Student: The target is mycothiol acetyltransferase, and the site spans helices, strands and loops, with both charged and aromatic patches.

Its sequence is: MSAEALPTVTVRPVRDVDAEALGRVHAKCWHETYDHLISTATLEAVSPKRLAELWTHWASQGEEYRMSAALVDGEIVGFVGSGPARDDNPPAERELYFIYLLDAWHGTGIGQRLFEAAVAAGERCYLWVAEDNPRAHRFYARNGFTLDGASQQEPFLGETIKEVRFVR

The starting nanobody is: QLQLVESGGGLVQPGGSLRLSCEASGFLSSNDSSYWYRQAPGKQRELVAFIRPRDRIDYADSVKGRFTISRDNAKNTVYLQMNSLRPEDTAIYYCVTVKYSGSLSEIYWGKGTPVTVSS

A model of the two together, with the target as the first chain:
């Protein structure tokens, strides 16, 4: 029997020094997630450097914002962000802004650890997710979310994505 | 791509006032965040004023009571009214917008407008 060591998995708050790696992982996660919803040209225009600037900004936002990264053997493989609701008349006061994990790490429990870093047990929360993302829908259902019937068409780099709202 | 163009900077005496404007090339939503950063020579960039989604406004302690951020979405413009200016307010002022599109977001920076406060 091989005595291979299991990979070390860490979930921790993001730091300023993570910004460049987060920008690259973020861009790759967008490619993996939206490849069938957004044109290749639009996705190729996504800049890891510009996303790194966004992460520098998010890393400085204060305690009400929960921004965490998942690392496997020291390499960032996913991330999560939550904070105060951004929509008018929100169904809950906390919003899960995003949760992404590189495809290679799906089904490993890392996504669940990321979610729990952003949303406390028993905490009410809502989120928007692409209507055409059945994996994400199942993940949210397992975590006690239900569709509340709200939907929106959201522009992204000159294209639109239909999103639906989940609440718990 | 959203472009941001700042204007209204210049030279002003201590105790004076300036109004900075930041005009966006595209539509701004009440769910977008708008910020003013500044960077003095030799110092790190600092956040001075912000409007977060749902018009949640806040300021750095160093400018509270003297600076007022506002926006006019009909004109796609964000303002920074700076009163009671001090020499330590001397910096390049940058307008920043974070656009939120549901689960997606993007950050845009202006090129900056210089403000000098001196006798």

How should I read the comparisons?

Tutor: Every structure and every verdict on binding here is computed, not measured. Numbering runs sequentially along each chain rather than by an antibody scheme. Substituted residues belong to the binder, and the partners they touch belong to the target. Each mutant is built on, and compared with, the best design so far, the incumbent.

Student: Asn31 in CDR1 only grazes the target's Arg86 to Asp88 loop, and Tyr100 in CDR3 rests on Arg86. What about Asn31 to Arg with Tyr100 to Asn?

Tutor: The mutant ranks far higher and becomes the incumbent. Arg31 forms salt bridges with Asp87 and Glu95, while Asn100 hydrogen-bonds to Arg86. The acidic partners probably outweigh Arg31's closeness to positive Arg86, though neither substitution can take sole credit.

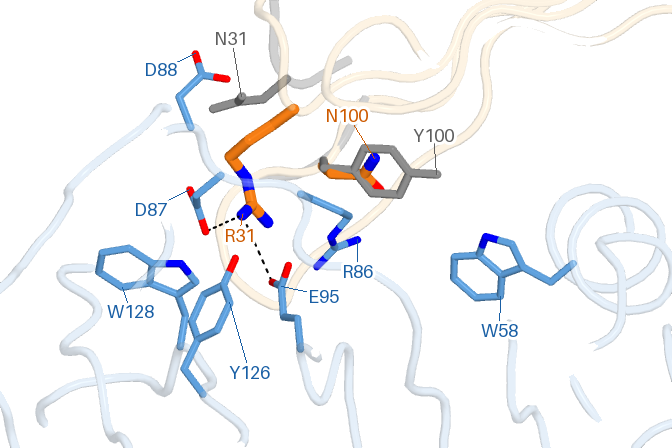
Asn31 to Arg and Tyr100 to Asn near target Arg86, Asp87 and Glu95, with old side chains gray, new ones orange and target residues blue. Throughout, dashed lines are the polar contacts of just the one model drawn; the description keeps to bonds found in a majority of the models.

Student: In CDR2, Arg52 touches Gln61 and Tyr65, and Arg56 pairs with Glu64. In CDR3, Leu104 nestles against Trp30, Tyr34 and Phe156. What of Arg52 to His, Arg56 to Phe and Leu104 to Tyr?

Tutor: Computed binding goes down sharply. His52 hardly reaches the target, Phe56 has no stable partner, and Tyr104 keeps only Phe156. Losing both charge pairing and hydrophobic packing is the likely cost.

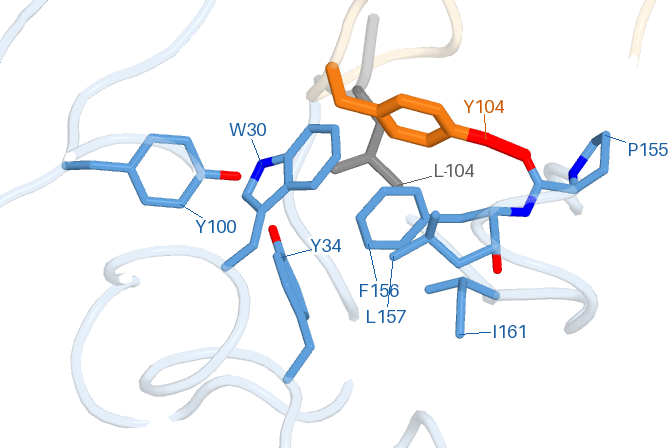
Leu104 to Tyr beside target Trp30, Tyr34 and Phe156.

Student: Ser30 hydrogen-bonds to Asp88 and Tyr35 to His57, Glu106 pairs with Arg50, and Ile107 lies along Glu53, Leu54 and His57. How do Ser30 to Arg, Tyr35 to Phe, Glu106 to Asp and Ile107 to Val fare?

Tutor: The modelled interaction gets stronger, and all four carry forward. Arg30 makes a salt bridge with Asp88, and Asp106 keeps Arg50 while adding Phe156. Those gains may offset the hydrogen bond that Phe35 lacks and the shorter reach of Val107.

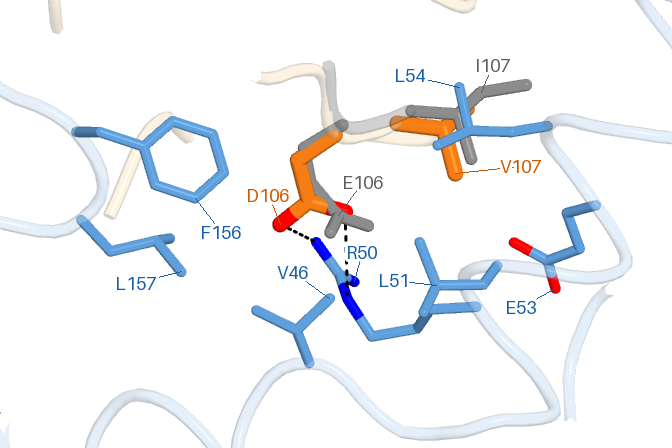
Glu106 to Asp and Ile107 to Val near target Arg50, Leu54 and Phe156.

Student: Arg52 now leans on Tyr65, Asp106 pairs with Arg50, and Val107 touches Leu54. What follows from Arg52 to Lys, Asp106 to Leu and Val107 to Ile?

Tutor: This mutant ranks higher and takes over as incumbent. Lys52 pairs with Glu64, and Ile107 regains Glu53. Leu106 trades a salt bridge for packing against Trp30, Val46, Arg50, Phe156 and Leu157. That mostly nonpolar patch plausibly suits leucine better than an acid, although its contribution is not isolated.

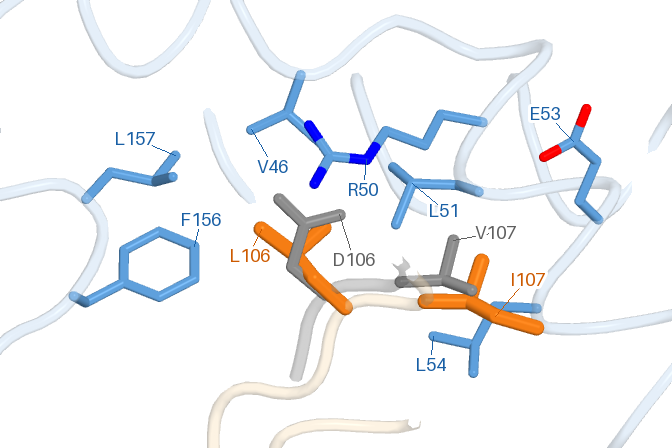
Asp106 to Leu and Val107 to Ile near target Val46, Arg50, Glu53 and Leu157.

Student: Asn100 hydrogen-bonds to Arg86, and Tyr108 in CDR3 lies against Arg50. What about Asn100 to His with Tyr108 to Arg?

Tutor: The pair is predicted to be very damaging. His100 keeps the hydrogen bond, but Arg108 puts a positive charge beside Arg50, and binder Lys52 loses its salt bridge. Repulsion may be part of the explanation.

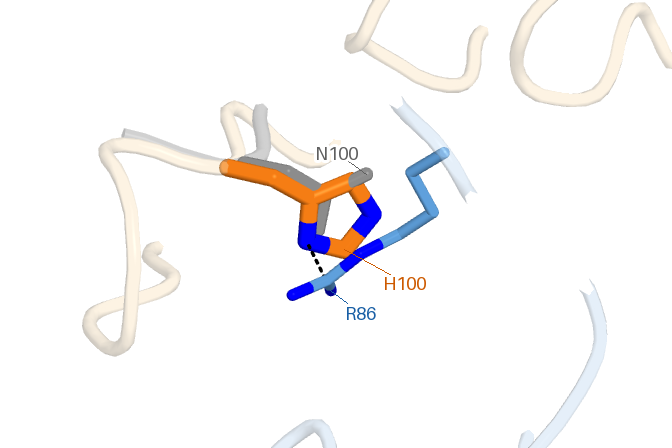
Asn100 to His beside target Arg86.

Student: Arg30 pairs with Asp88, and Arg31 with Asp87 and Glu95. Suppose both become aromatic, with Arg30 to Tyr and Arg31 to Phe?

Tutor: That ranks far lower. The binder cannot be placed reliably, so its new contacts are unknown. Neutral rings presumably cannot replace the charge pairing with these acids.

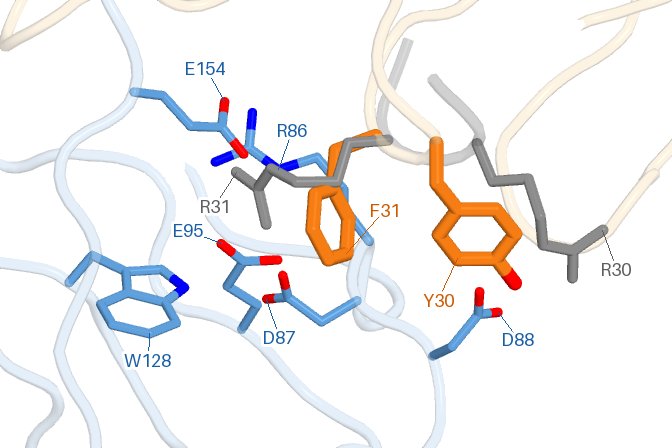
Arg30 to Tyr and Arg31 to Phe, overlaid on the incumbent's pose near target Asp87, Asp88 and Glu95.

Student: And Arg31 to Asn, Asn100 to Tyr, Ser101 to Arg and Gly102 to Arg?

Tutor: In the incumbent, Arg31 holds Asp87 and Glu95, Asn100 and the Gly102 backbone hydrogen-bond to Arg86, and Ser101 bonds to the Pro155 backbone. With the substitutions, the modelled interaction gets much weaker. Arg102 pairs with Asp87, which binder Tyr100 also reaches, but position 31 loses its salt bridges and Arg101 makes little contact. The gains apparently fail to cover the losses.

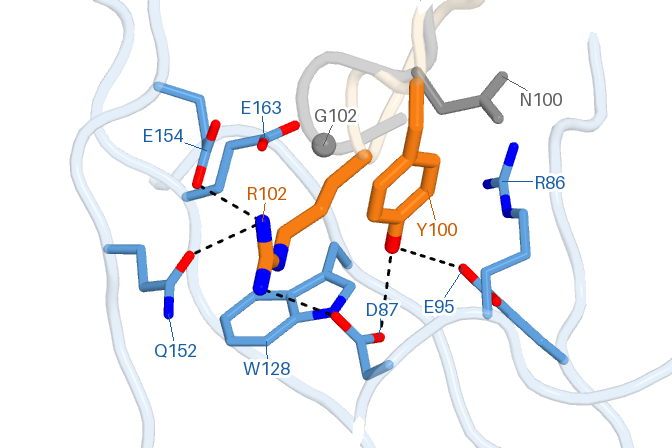
Gly102 to Arg and Asn100 to Tyr near target Arg86, Asp87 and Trp128.

Student: Asn100 and Gly102 bond to Arg86, while Leu104 and Leu106 share Trp30 and Phe156. What happens with Asn100 to Gln, Gly102 to Tyr, Leu104 to Tyr and Leu106 to Ile?

Tutor: Computed binding drops a long way. Both hydrogen bonds to Arg86 disappear, although Tyr102 finds Trp128 and Gln152. Tyr104 exchanges Tyr34 for Leu157, and Ile106 retains only Val46. This suggests that shape matters here as well as hydrophobicity.

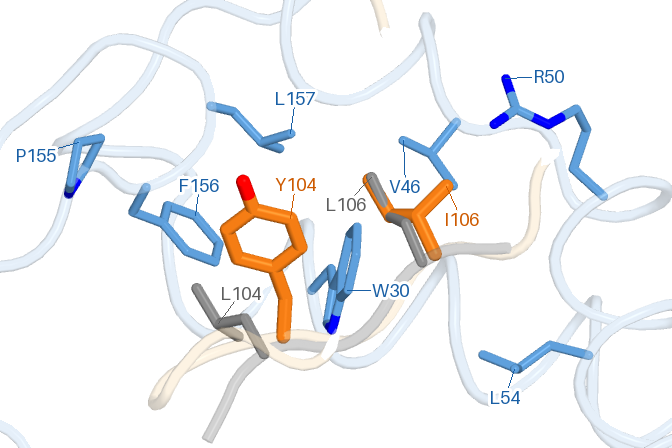
Leu106 to Ile and Leu104 to Tyr among target Trp30, Val46 and Phe156.

Student: Leu104 sits against its aromatic cluster, and Ser105 touches Trp58. How about Leu104 to Gly with Ser105 to Arg?

Tutor: The mutant ranks far below the incumbent, with no trustworthy pose to inspect. Glycine removes a packing side chain, and arginine may be too large for serine's place, but both explanations are inferences.

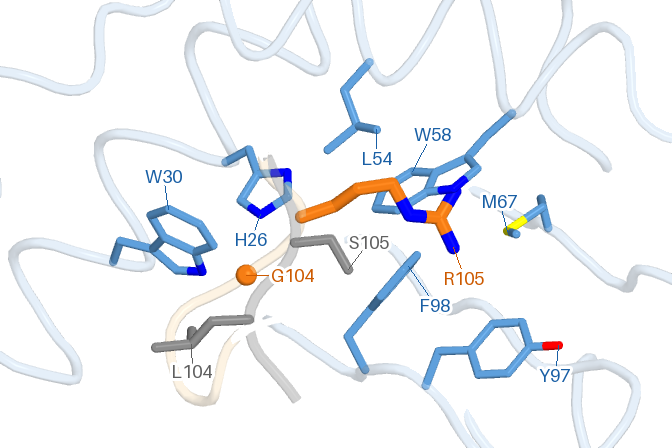
Leu104 to Gly and Ser105 to Arg, overlaid on the incumbent's pose near target Trp30 and Trp58.

Student: Arg31 engages its acids, Ser103 hydrogen-bonds to Glu163, and Ile107 rests on Glu53 and Leu54. What do Arg31 to Val, Ser103 to Asp and Ile107 to Tyr do?

Tutor: Together they are predicted to be severely damaging, and the binder's placement is uncertain. Valine cannot form salt bridges, and Asp103 might repel Glu163.

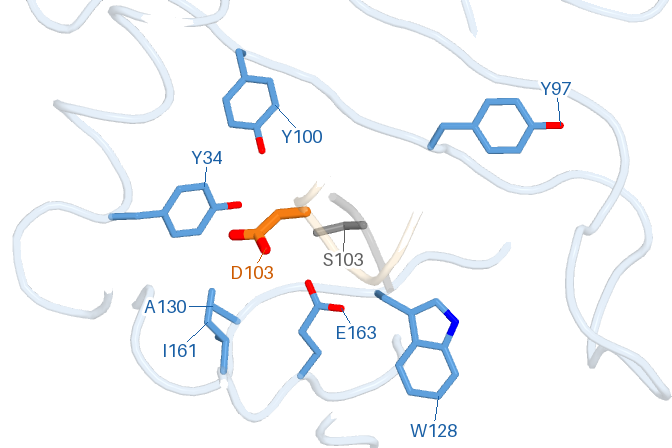
Ser103 to Asp, overlaid on the incumbent's pose near target Trp128 and Glu163.

Student: Phe50 in CDR2 lies against His57 and Gln61, and Gly102 bonds to Arg86 through its backbone. What about Phe50 to Asn with Gly102 to Glu?

Tutor: Computed binding goes down, so the incumbent stays. Asn50 makes no lasting contact. Glu102 touches Trp128 and hydrogen-bonds to Gln152, but sits close to Asp87, Glu154 and Glu163. Repulsion and lost packing could each contribute.

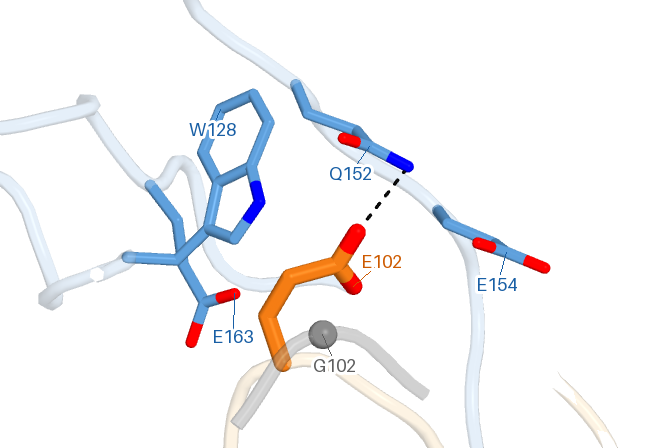
Gly102 to Glu near target Trp128, Gln152, Glu154 and Glu163.

Student: How do Arg31 to Ile, Phe50 to Leu, Ser105 to Gly and Ile107 to Leu compare?

Tutor: Beforehand, Arg31 pairs with Asp87 and Glu95, while the others touch the helical face from Arg50 to Trp58. This mutant ranks much lower. Ile31 has no steady partner, Leu50 and Gly105 only brush the target, and Leu107 keeps just Leu54. Binder Arg30 switches from Asp88 to Asp87, which seems insufficient to rescue the thinner interface.

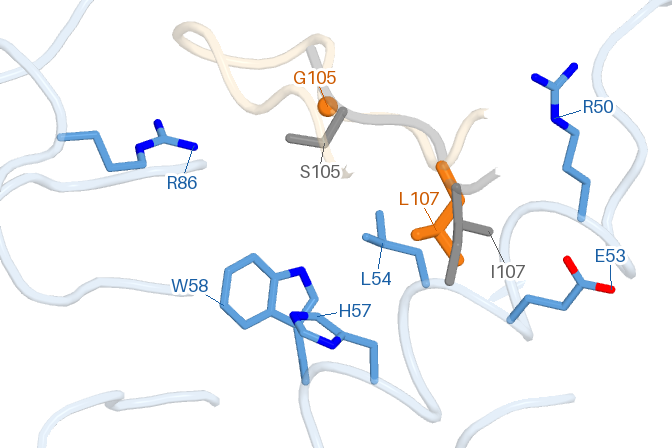
Ile107 to Leu and Ser105 to Gly near target Arg50, Leu54 and Trp58.

Student: Arg31 pairs with Asp87 and Glu95, Arg56 pairs with Glu64, and Ile107 touches Glu53 and Leu54. What of Arg31 to His, Arg56 to Trp and Ile107 to Trp?

Tutor: The modelled interaction becomes far weaker, and no dependable pose emerges. Mostly neutral histidine and two bulky rings could spoil both charge pairing and fit, but there are no contacts to confirm that.

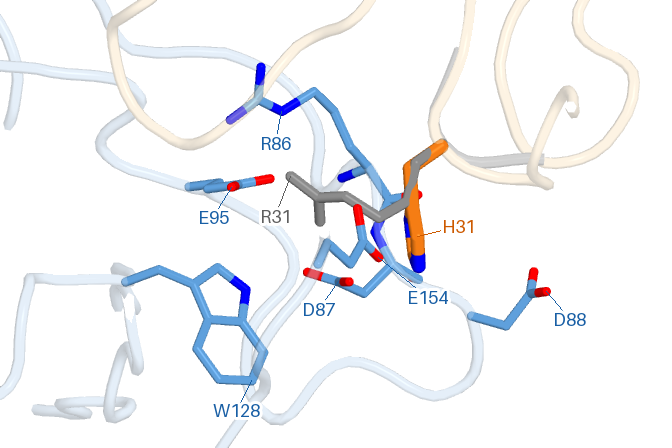
Arg31 to His, overlaid on the incumbent's pose near target Asp87 and Glu95.

Student: Arg30 pairs with Asp88 and Lys52 with Glu64, Ser103 bonds to Glu163, and Ser105 touches Trp58. What about Arg30 to Ser, Lys52 to Glu, Ser103 to Pro and Ser105 to Asn?

Tutor: Computed binding falls steeply. Ser30 and Glu52 hydrogen-bond to Asp88 and His57 respectively, with both salt bridges gone. Pro103 leaves Glu163 for the target's Phe98 and Tyr100, and Asn105 also reaches Phe98. These are probably poor replacements for the lost interactions with acids.

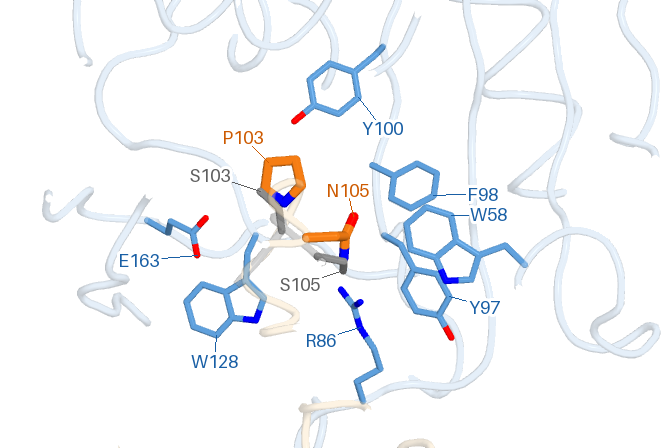
Ser103 to Pro and Ser105 to Asn near target Trp58, Phe98, Tyr100 and Glu163.

Student: Arg31 has its salt bridges, and Leu106 covers the patch around Val46 and Phe156. What happens with Arg31 to Ile and Leu106 to Glu?

Tutor: The combination is predicted to be highly damaging. Ile31 touches only Arg86, and Glu106 merely skims Arg50 and Leu54. An acid at 106 pairs with Arg50 in earlier designs, but here it seems to give up the packing without recovering that bridge.

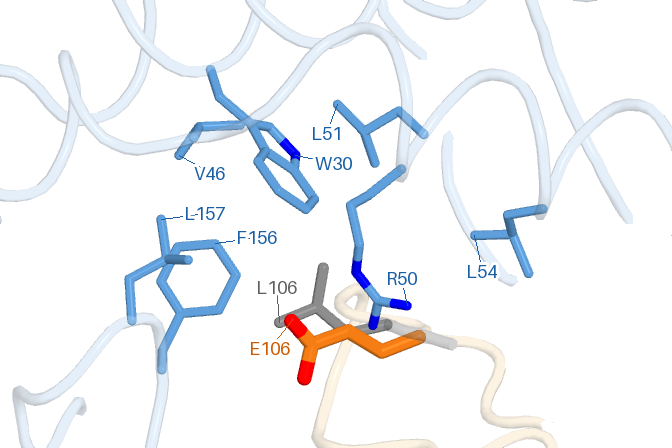
Leu106 to Glu near target Trp30, Val46, Arg50 and Phe156.

Student: Which design ranks highest overall?

Tutor: The fourth mutant, which ranks far above the start. Its net substitutions are Ser30 to Arg, Asn31 to Arg, Tyr35 to Phe, Arg52 to Lys, Tyr100 to Asn and Glu106 to Leu, and its interface is predicted with confidence.

Its sequence is: QLQLVESGGGLVQPGGSLRLSCEASGFLSRRDSSFWYRQAPGKQRELVAFIKPRDRIDYADSVKGRFTISRDNAKNTVYLQMNSLRPEDTAIYYCVTVKNSGSLSLIYWGKGTPVTVSS

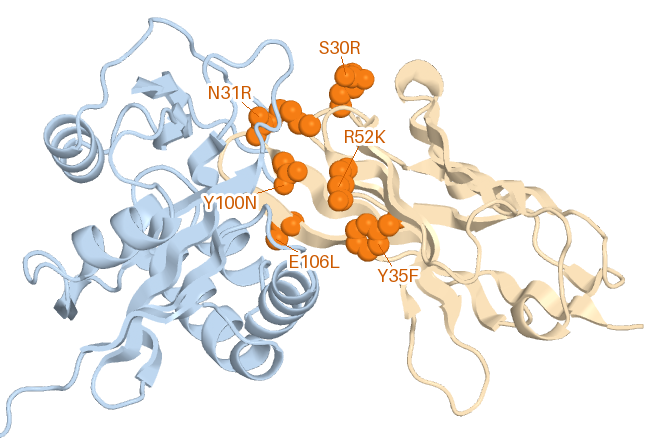
The whole final complex, with the target pale blue, the binder pale orange and side chains that differ from the start as orange spheres.

Student: So what does this target want from a binder?

Tutor: The predictions favor positive side chains facing its acids: binder Arg30 at Asp88, Arg31 at Asp87 and Glu95, Arg54 at Glu93, and Lys52 and Arg56 at Glu64. In CDR3 they favor compact residues that hydrogen-bond, with Asn100 and the Gly102 backbone at Arg86, Ser101 at Pro155 and Ser103 at Glu163. Leucines at 104 and 106 cover the patch around target Trp30 and Phe156, while binder Phe35, Phe50, Ile107 and a small Ser105 line the helical face.

Because the substitutions come in groups, each single preference remains an inference. Still, the predictions argue against removing the binder's CDR1 charges, enlarging or stripping its CDR3 packing residues, and placing acids near target Glu163 or another positive charge beside target Arg50.